The binder covers a patch of β-sheet and its adjoining loops on a galectin from a percomorph fish (Percomorphaceae). The strands offer a mix of nonpolar and polar side chains, including a lysine, while the loops carry several acidic ones. The binder is a nanobody that meets this surface with all three CDR loops and part of its framework.

Target sequence: MGTVKNMFFSVGQTLTVVGVAKPDATNFEVNIGPNEQDIILHFNPRFNAHGDENAVVCNSFEGGSWCEEVRPDGFPFQQGEEFKIAIEFTPAEFIVSLTDGSTFSFPNRTGAETCSVIRFNGEVNIRSVEIK

Starting nanobody: DVQLQESGGGLVQAGGSLRLSCAASGSISSLFLMGWWRQAPGKEREFVARIMSSGNTRLADSVKGRFTISIDSAENTLALQMNRLKPEDTAVYYCFAFLDRVYWGQGTQVTVSS

Computed backbone of the complex, before any changes:
């Protein structure tokens, strides 16, 4: 089950999400895109899903197809626990910070400057969403 | 911005204890998340511990049972109590805080001699 949310998110801003993965969560997603069909950042922590165990998987979805996966090291998520994710939108990349203080980047493959779609999917309860 | 300053590092014999502190500029809020990473010579940084405003803590497996993390909101400080220290705990210890982004301290050296 997922939650769909539409917001404007532009270069120079940071999206901050606080939520709780459900106790039996298999995975959840944060999807950011310029429209309802395209995703420029798919951020997918997987507890146990798609053949992965405790892995963060990131990708983009362009023209009806998934692109090259990026799999940062580490998995600072726990079922049933609160998490915080910050995503800084830059011209070249998304800079993602996680609950253990770790940071990684995902390329801004299309060079998009504004996104109007932010969606949350999977077994997660979202407590707050802020863009500043 | 948040500025962080670590203190309490030093030289200690194996089996000994140290208490690290991290002072923060500005007020610690109920949503403030803080913690510690460390970096040994020639190694990548590794997670040590973090504490959430709820009081929920998590420690790396390598330090569970030996280290304790705590926050003193009145003093606006984070502490790491390190007991039964081993030579492999030798590292620079970095405090972090996560607000809108992650802020890091400058680090404090801990050296554990055999």
């Amino acid at each position: 089950m997922g939650t769909v949310k539409n917001m404007f998110f532009s270069v120079g801003q940071t999206l901050t999400v606080v939520g709780v993965a459900k106790p039996d969560a298999t995975n959840f997603e944060v999807n950011i895109g310029p429209n309802e069909q395209d995703i420029i950042l798919h951020f997918n922590p997987r507890f146990n899903a798609h053949g992965d165990e405790n892995a963060v998987v990131c990708n983009s979805f362009e023209g009806g197809s998934w692109c090259e996966e990026v799999r940062p090291d580490g998995f600072p998520f726990q079922q049933g626990e609160e998490f915080k994710i910050a995503i800084e939108f830059t011209p070249a990349e998304f800079i993602v910070s996680l609950t253990d203080g770790s940071t990684f980047s995902f390329p801004n493959r299309t060079g998009a400057e504004t996104c109007s779609v932010i969606r949350f999917n999977g077994e997660v309860n979202i407590r707050s969403v802020e863009i500043k | 911005d948040v500025q962080l300053q670590e203190s309490g590092g030093g030289l200690v014999q194996a089996g000994g204890s140290l208490r690290l502190s991290c002072a923060a500029s500005g007020s610690i809020s109920s949503l403030f998340l803080m913690g510690w990473w460390r970096q040994a010579p020639g190694k990548e940084r590794e997670f040590v511990a973090r504490i959430m405003s709820s009081g929920n803590t998590r420690l790396a497996d390598s330090v569970k049972g030996r280290f304790t993390i705590s926050i003193d909101s009145a003093e606006n400080t984070l502490a790491l109590q390190m007991n039964r220290l081993k030579p492999e705990d030798t590292a620079v210890y970095y405090c972090f805080a996560f607000l809108d982004r992650v802020y890091w301290g400058q680090g404090t050296q801990v050296t554990v001699s055999s």

All structures and outcomes here are computed rather than measured, with binding predicted from a model's score for the interface. Residues are numbered sequentially along each chain, not by an antibody scheme. Each design is made from, and compared with, the best so far, called the parent sequence.

## Design 1

The binder's F32, in CDR1, has no steady target contact, and M52, in CDR2, rests against target E82. What do the replacements F32Y and M52L do?

Result: The design is superior by the score and becomes the parent sequence. Y32 hydrogen-bonds to target E82 and lies against K84, while L52 only grazes E82 and T99. The tyrosine's contacts may explain the gain, but neither replacement is tested alone.

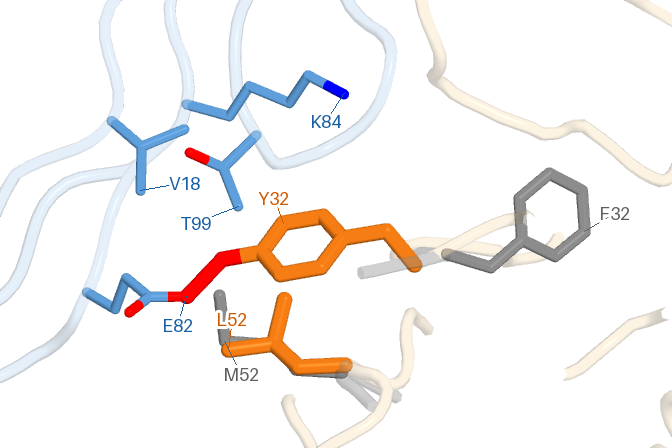
F32Y and M52L near target E82, K84 and T99, with old side chains gray, new ones orange and target residues blue. The close-ups each come from a single predicted structure, whose polar contacts are dashed; the text goes by what most predictions agree on, which may be fewer bonds.

## Design 2

Binder Y32 now engages target E82 and K84, while R101 in CDR3 just brushes target E88. How does Y32M with R101W fare?

Result: It is far inferior by the score. The model cannot place the binder reliably, so contacts cannot show which replacement is responsible.

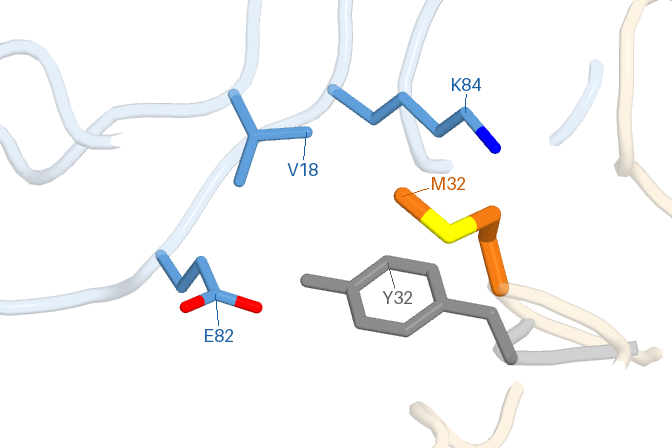
Y32M laid onto the parent's pose, near target V18, E82 and K84.

## Design 3

In CDR2, R58 forms a salt bridge with target E81. What happens with R58N?

Result: By the score, this design is inferior. N58 loses the bridge and only skims target Q78, perhaps because asparagine is too short to reach this loop well.

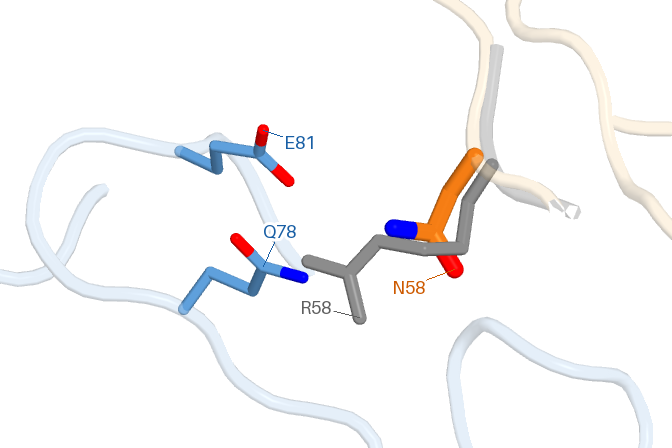
R58N beside target Q78 and E81.

## Design 4

S30 in CDR1 has no steady partner, and the backbone of L99 in CDR3 hydrogen-bonds to target K84. What comes of adding charges through S30K and L99D?

Result: The pair is far inferior by the score. K30 finds no lasting contact, while D99 keeps the backbone bond and adds a salt bridge to K84. Binder R58 gains a hydrogen bond to target Q78, and binder F98 loses its backbone bond to K84. These changes do not readily explain so large a drop.

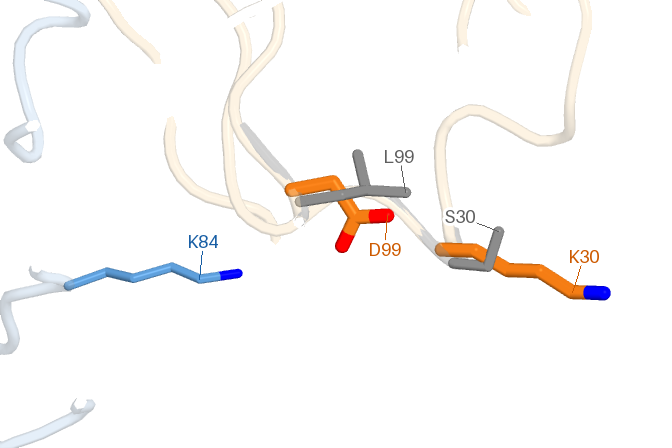
L99D and S30K, with target K84.

## Design 5

S53 in CDR2 makes no consistent contact with the target. Does S53N matter?

Result: The replacement is inferior by the score. N53 is likewise unengaged, and binder Y32 adds packing against target E82, so the contacts leave the decline unexplained.

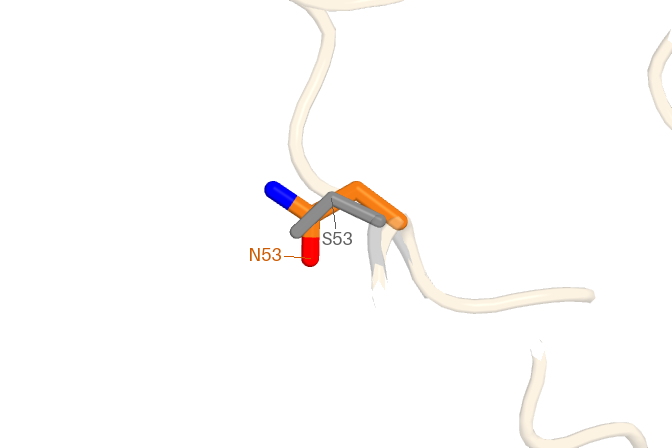
S53N, with no target residue close enough to draw.

## Design 6

F98 in CDR3 nestles among target K84, A86, S97, L98 and T99, its backbone hydrogen-bonded to K84. What does F98W do?

Result: The score rates it far inferior. No dependable binding arrangement emerges, possibly because the larger indole does not fit where the phenyl ring sits.

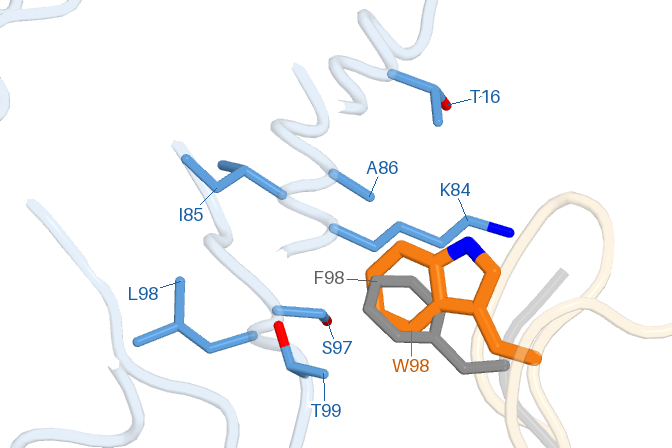
F98W laid onto the parent's pose, among target K84, A86, S97, L98 and T99.

## Design 7

Binder R58 pairs with target E81, and F96 in CDR3 covers target D100 and G101. What about R58F with F96S?

Result: This design is far inferior by the score, and its placement is uncertain. Removing the ring over D100 and G101 could be costly, though the two effects cannot be separated.

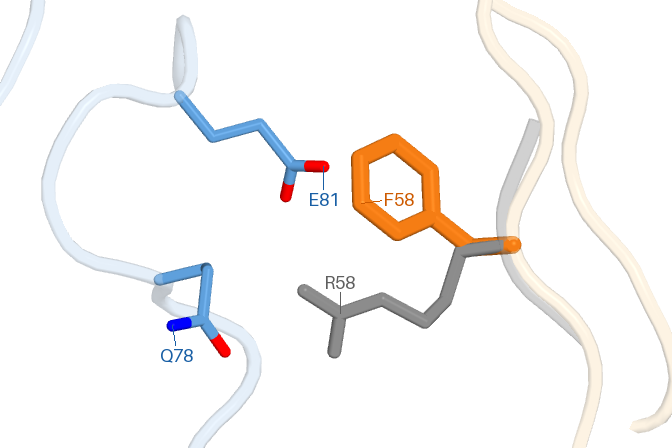
R58F laid onto the parent's pose, near target Q78 and E81.

## Design 8

R50 in CDR2 also forms a salt bridge with target E81, while V102 in CDR3 touches target G101. How do R50Y and V102F perform?

Result: Together they are far inferior by the score. The model settles on no convincing complex, which might reflect the lost charge pair, the added bulk or both.

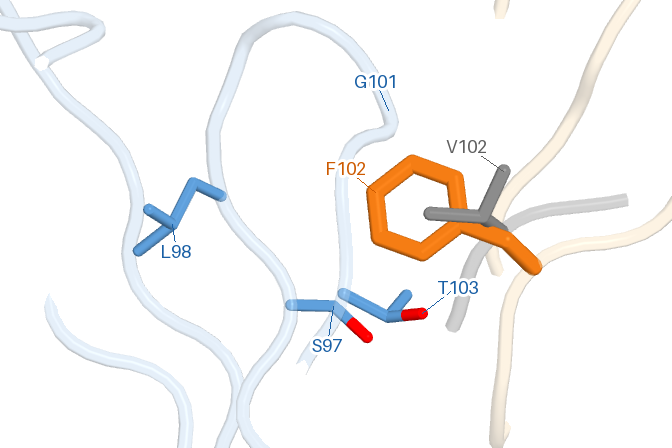
V102F near target S97, L98, G101 and T103.

## Design 9

Binder Y32 contacts target E82 and K84, and binder R50 pairs with target E81. What follows from Y32D and R50D?

Result: By the score, the design is far inferior, with no trustworthy pose. Two new carboxylates facing the target's glutamates would plausibly be repelled.

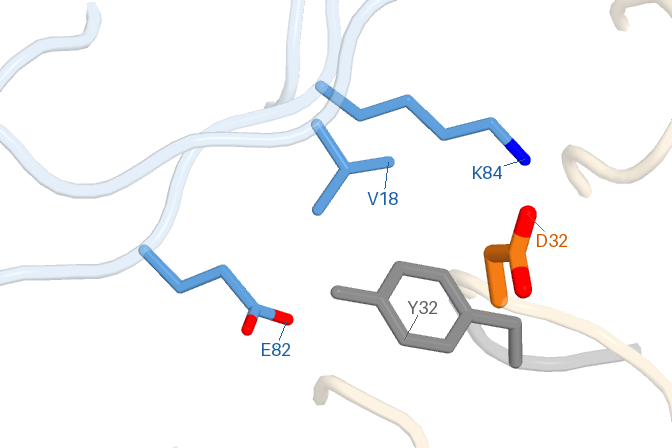
Y32D laid onto the parent's pose, near target V18, E82 and K84.

## Design 10

In CDR1, Y32 hydrogen-bonds to target E82 and leans on K84, while its neighbor L33 touches target T99. What if they are trimmed by Y32F and L33V?

Result: The design is superior by the score, and both replacements carry forward. F32 lies against target E82, F83 and K84, V33 keeps the T99 contact, and binder L52 now meets target E81. The hydrogen bond to E82 is gone, as is binder F98's backbone bond to K84, suggesting that fit matters more than either bond.

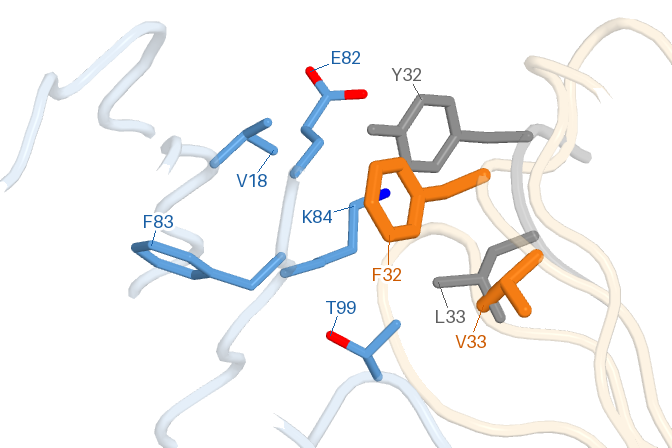
Y32F and L33V with target E82, F83, K84 and T99.

## Design 11

Binder V102 sits against target G101. Does the extra carbon of V102I change anything?

Result: The design is about level by the score, so the parent sequence stays. I102 reaches target S97 as well as G101, and framework W37 also meets G101, without evident benefit.

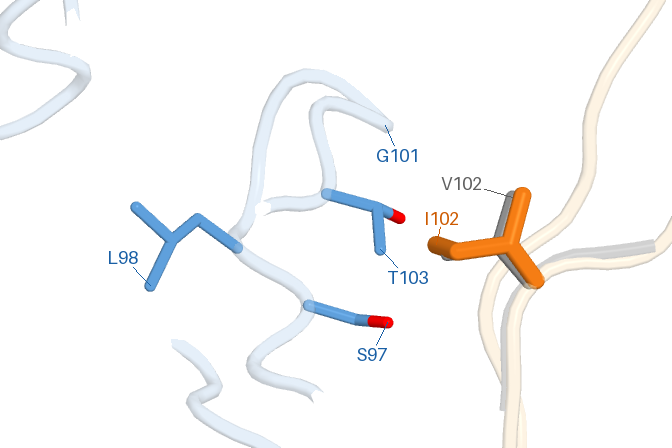
V102I near target S97, L98, G101 and T103.

## Design 12

Binder R58 now hydrogen-bonds to target Q78 besides pairing with E81, and binder V102 still touches target G101. What does R58K do alongside V102I?

Result: The score is essentially unchanged, and neither replacement is kept. I102 again contacts target S97 and G101, while K58 merely brushes target F75. The arginine's polar bonds therefore seem dispensable.

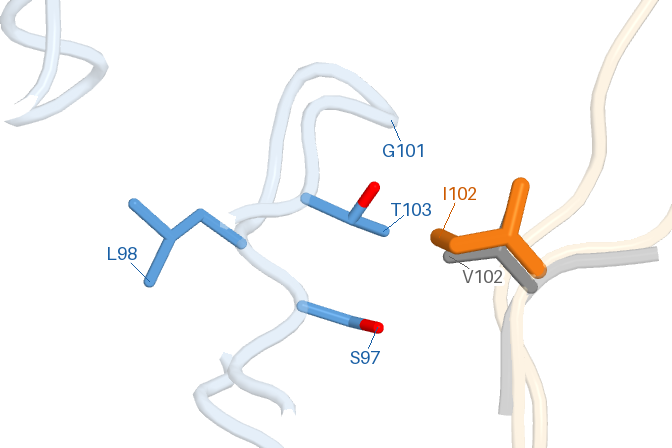
V102I in this design, with target S97 and G101.

## Design 13

Binder V33 rests on target T99. How does the small, polar replacement V33S compare?

Result: It proves superior by the score and gives the new parent sequence. S33 hydrogen-bonds to the backbone of T99. As the only replacement it earns the credit, probably because its hydroxyl satisfies a backbone group that valine cannot.

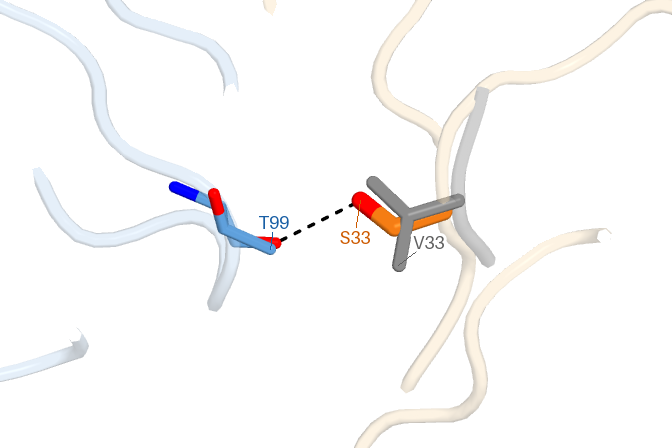
V33S beside target T99.

## Design 14

Binder F32 now spans target E82, F83, K84 and T99, and binder R58 bonds to target Q78 and E81. What is the effect of F32L with R58H?

Result: The combination is inferior by the score. L32 keeps its other partners but loses T99, and H58 hardly reaches Q78, although binder S30 gains a backbone hydrogen bond to K84. Reduced reach at either position may be the cause.

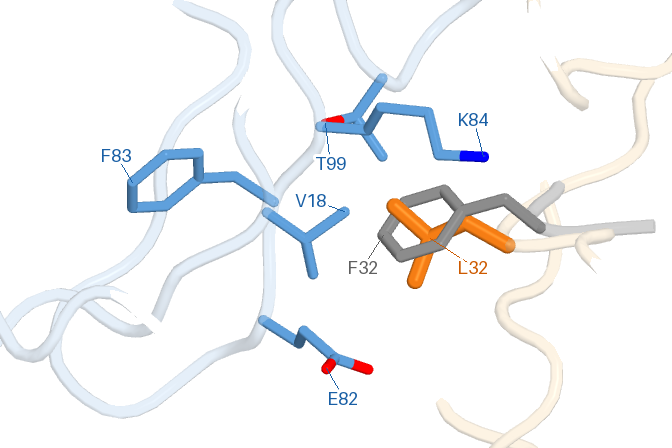
F32L with target E82, F83, K84 and T99.

## Design 15

Binder S33 bonds to the backbone of target T99, and binder V102 lies on target G101. Where do S33T and V102N lead?

Result: The score marks the design as inferior. T33 retains the bond and presses against T99. N102 stays on target G101, hydrogen-bonding to its backbone and to T103, and binder F32 picks up target V18. The added contacts do not explain the loss, though stripping water from an amide may cost more than its bonds return.

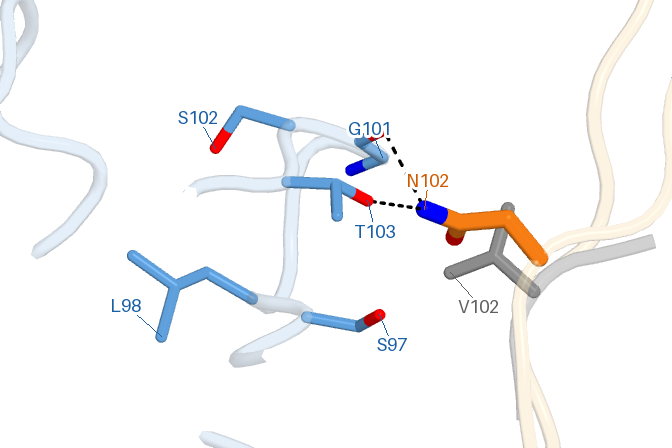
V102N near target S97, G101, S102 and T103.

## Design 16

Binder R58 has a hydrogen bond to target Q78 and a salt bridge to E81. What happens when R58Q removes its charge?

Result: The design is comparable by the score, and arginine stays. Q58 lies against Q78, and binder R50 gains contact with target T99. Since glutamine is tolerated where asparagine, in an earlier parent sequence, is not, length may count for more than charge.

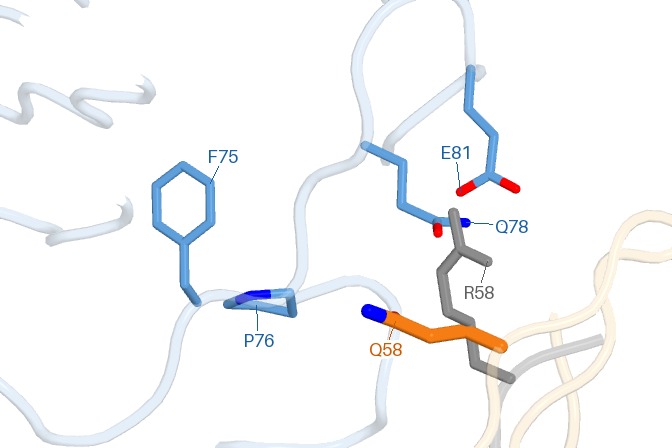
R58Q with target F75, P76, Q78 and E81.

## Design 17

The ring of binder F98 contacts target K84, A86, S97, L98 and T99. How does F98R fare?

Result: It is far inferior by the score, and the binder has no reliable placement. A flexible, positive side chain probably suits this partly nonpolar site poorly, especially beside K84.

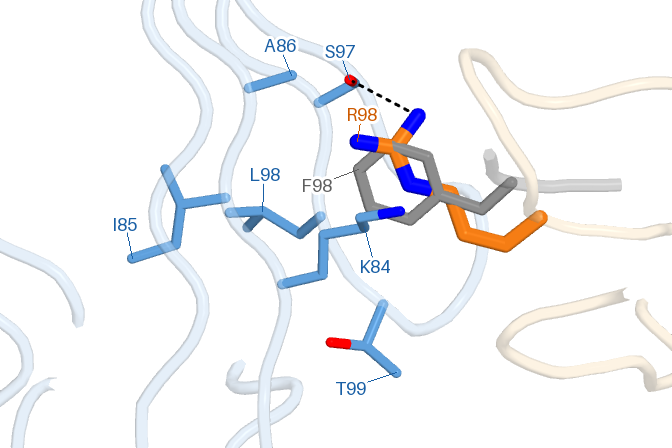
F98R laid onto the parent's pose, among target K84, A86, S97, L98 and T99.

## What the target asks of a binder

The best overall is design 13, far superior to the start by the score and with a confidently predicted interface. It carries L33S and M52L, position 32 having returned to phenylalanine.

Final nanobody: DVQLQESGGGLVQAGGSLRLSCAASGSISSLFSMGWWRQAPGKEREFVARILSSGNTRLADSVKGRFTISIDSAENTLALQMNRLKPEDTAVYYCFAFLDRVYWGQGTQVTVSS

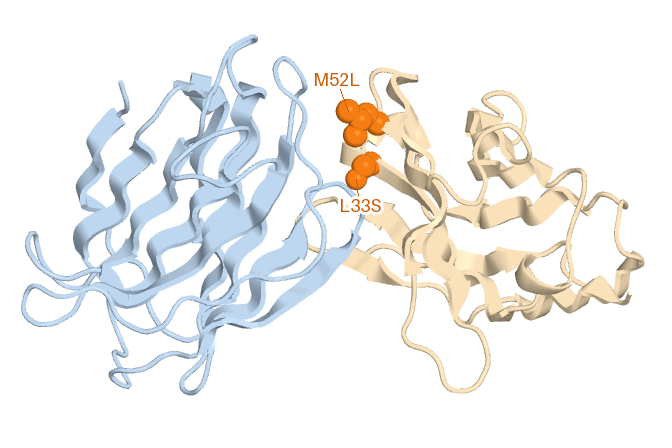
The final complex, with the target pale blue, the binder pale orange and side chains that differ from the start as orange spheres.

The predictions favor phenylalanine at binder position 98, set against the strands bearing target K84 and S97, and serine at 33, bonded to the backbone of target T99. They also appear to favor an aromatic ring at 32 and arginine at 50 facing target E81, though that evidence comes from paired replacements.

In the favored design, binder W37, F47 and F96 gather aromatic surface around target D100, with W37 bonded to its backbone; the two framework residues are never varied. Binder L52 touches target E81, and the backbone of binder L99 bonds to target K84. There is latitude at binder 58, where the long polar arginine, lysine and glutamine fare similarly, and at 102, which takes valine or isoleucine.

The predictions disfavor tryptophan or arginine at binder 98, asparagine at 53 or 58, and a pair of aspartates facing the target's acidic loop. Extra contacts alone are no guarantee of better predicted binding.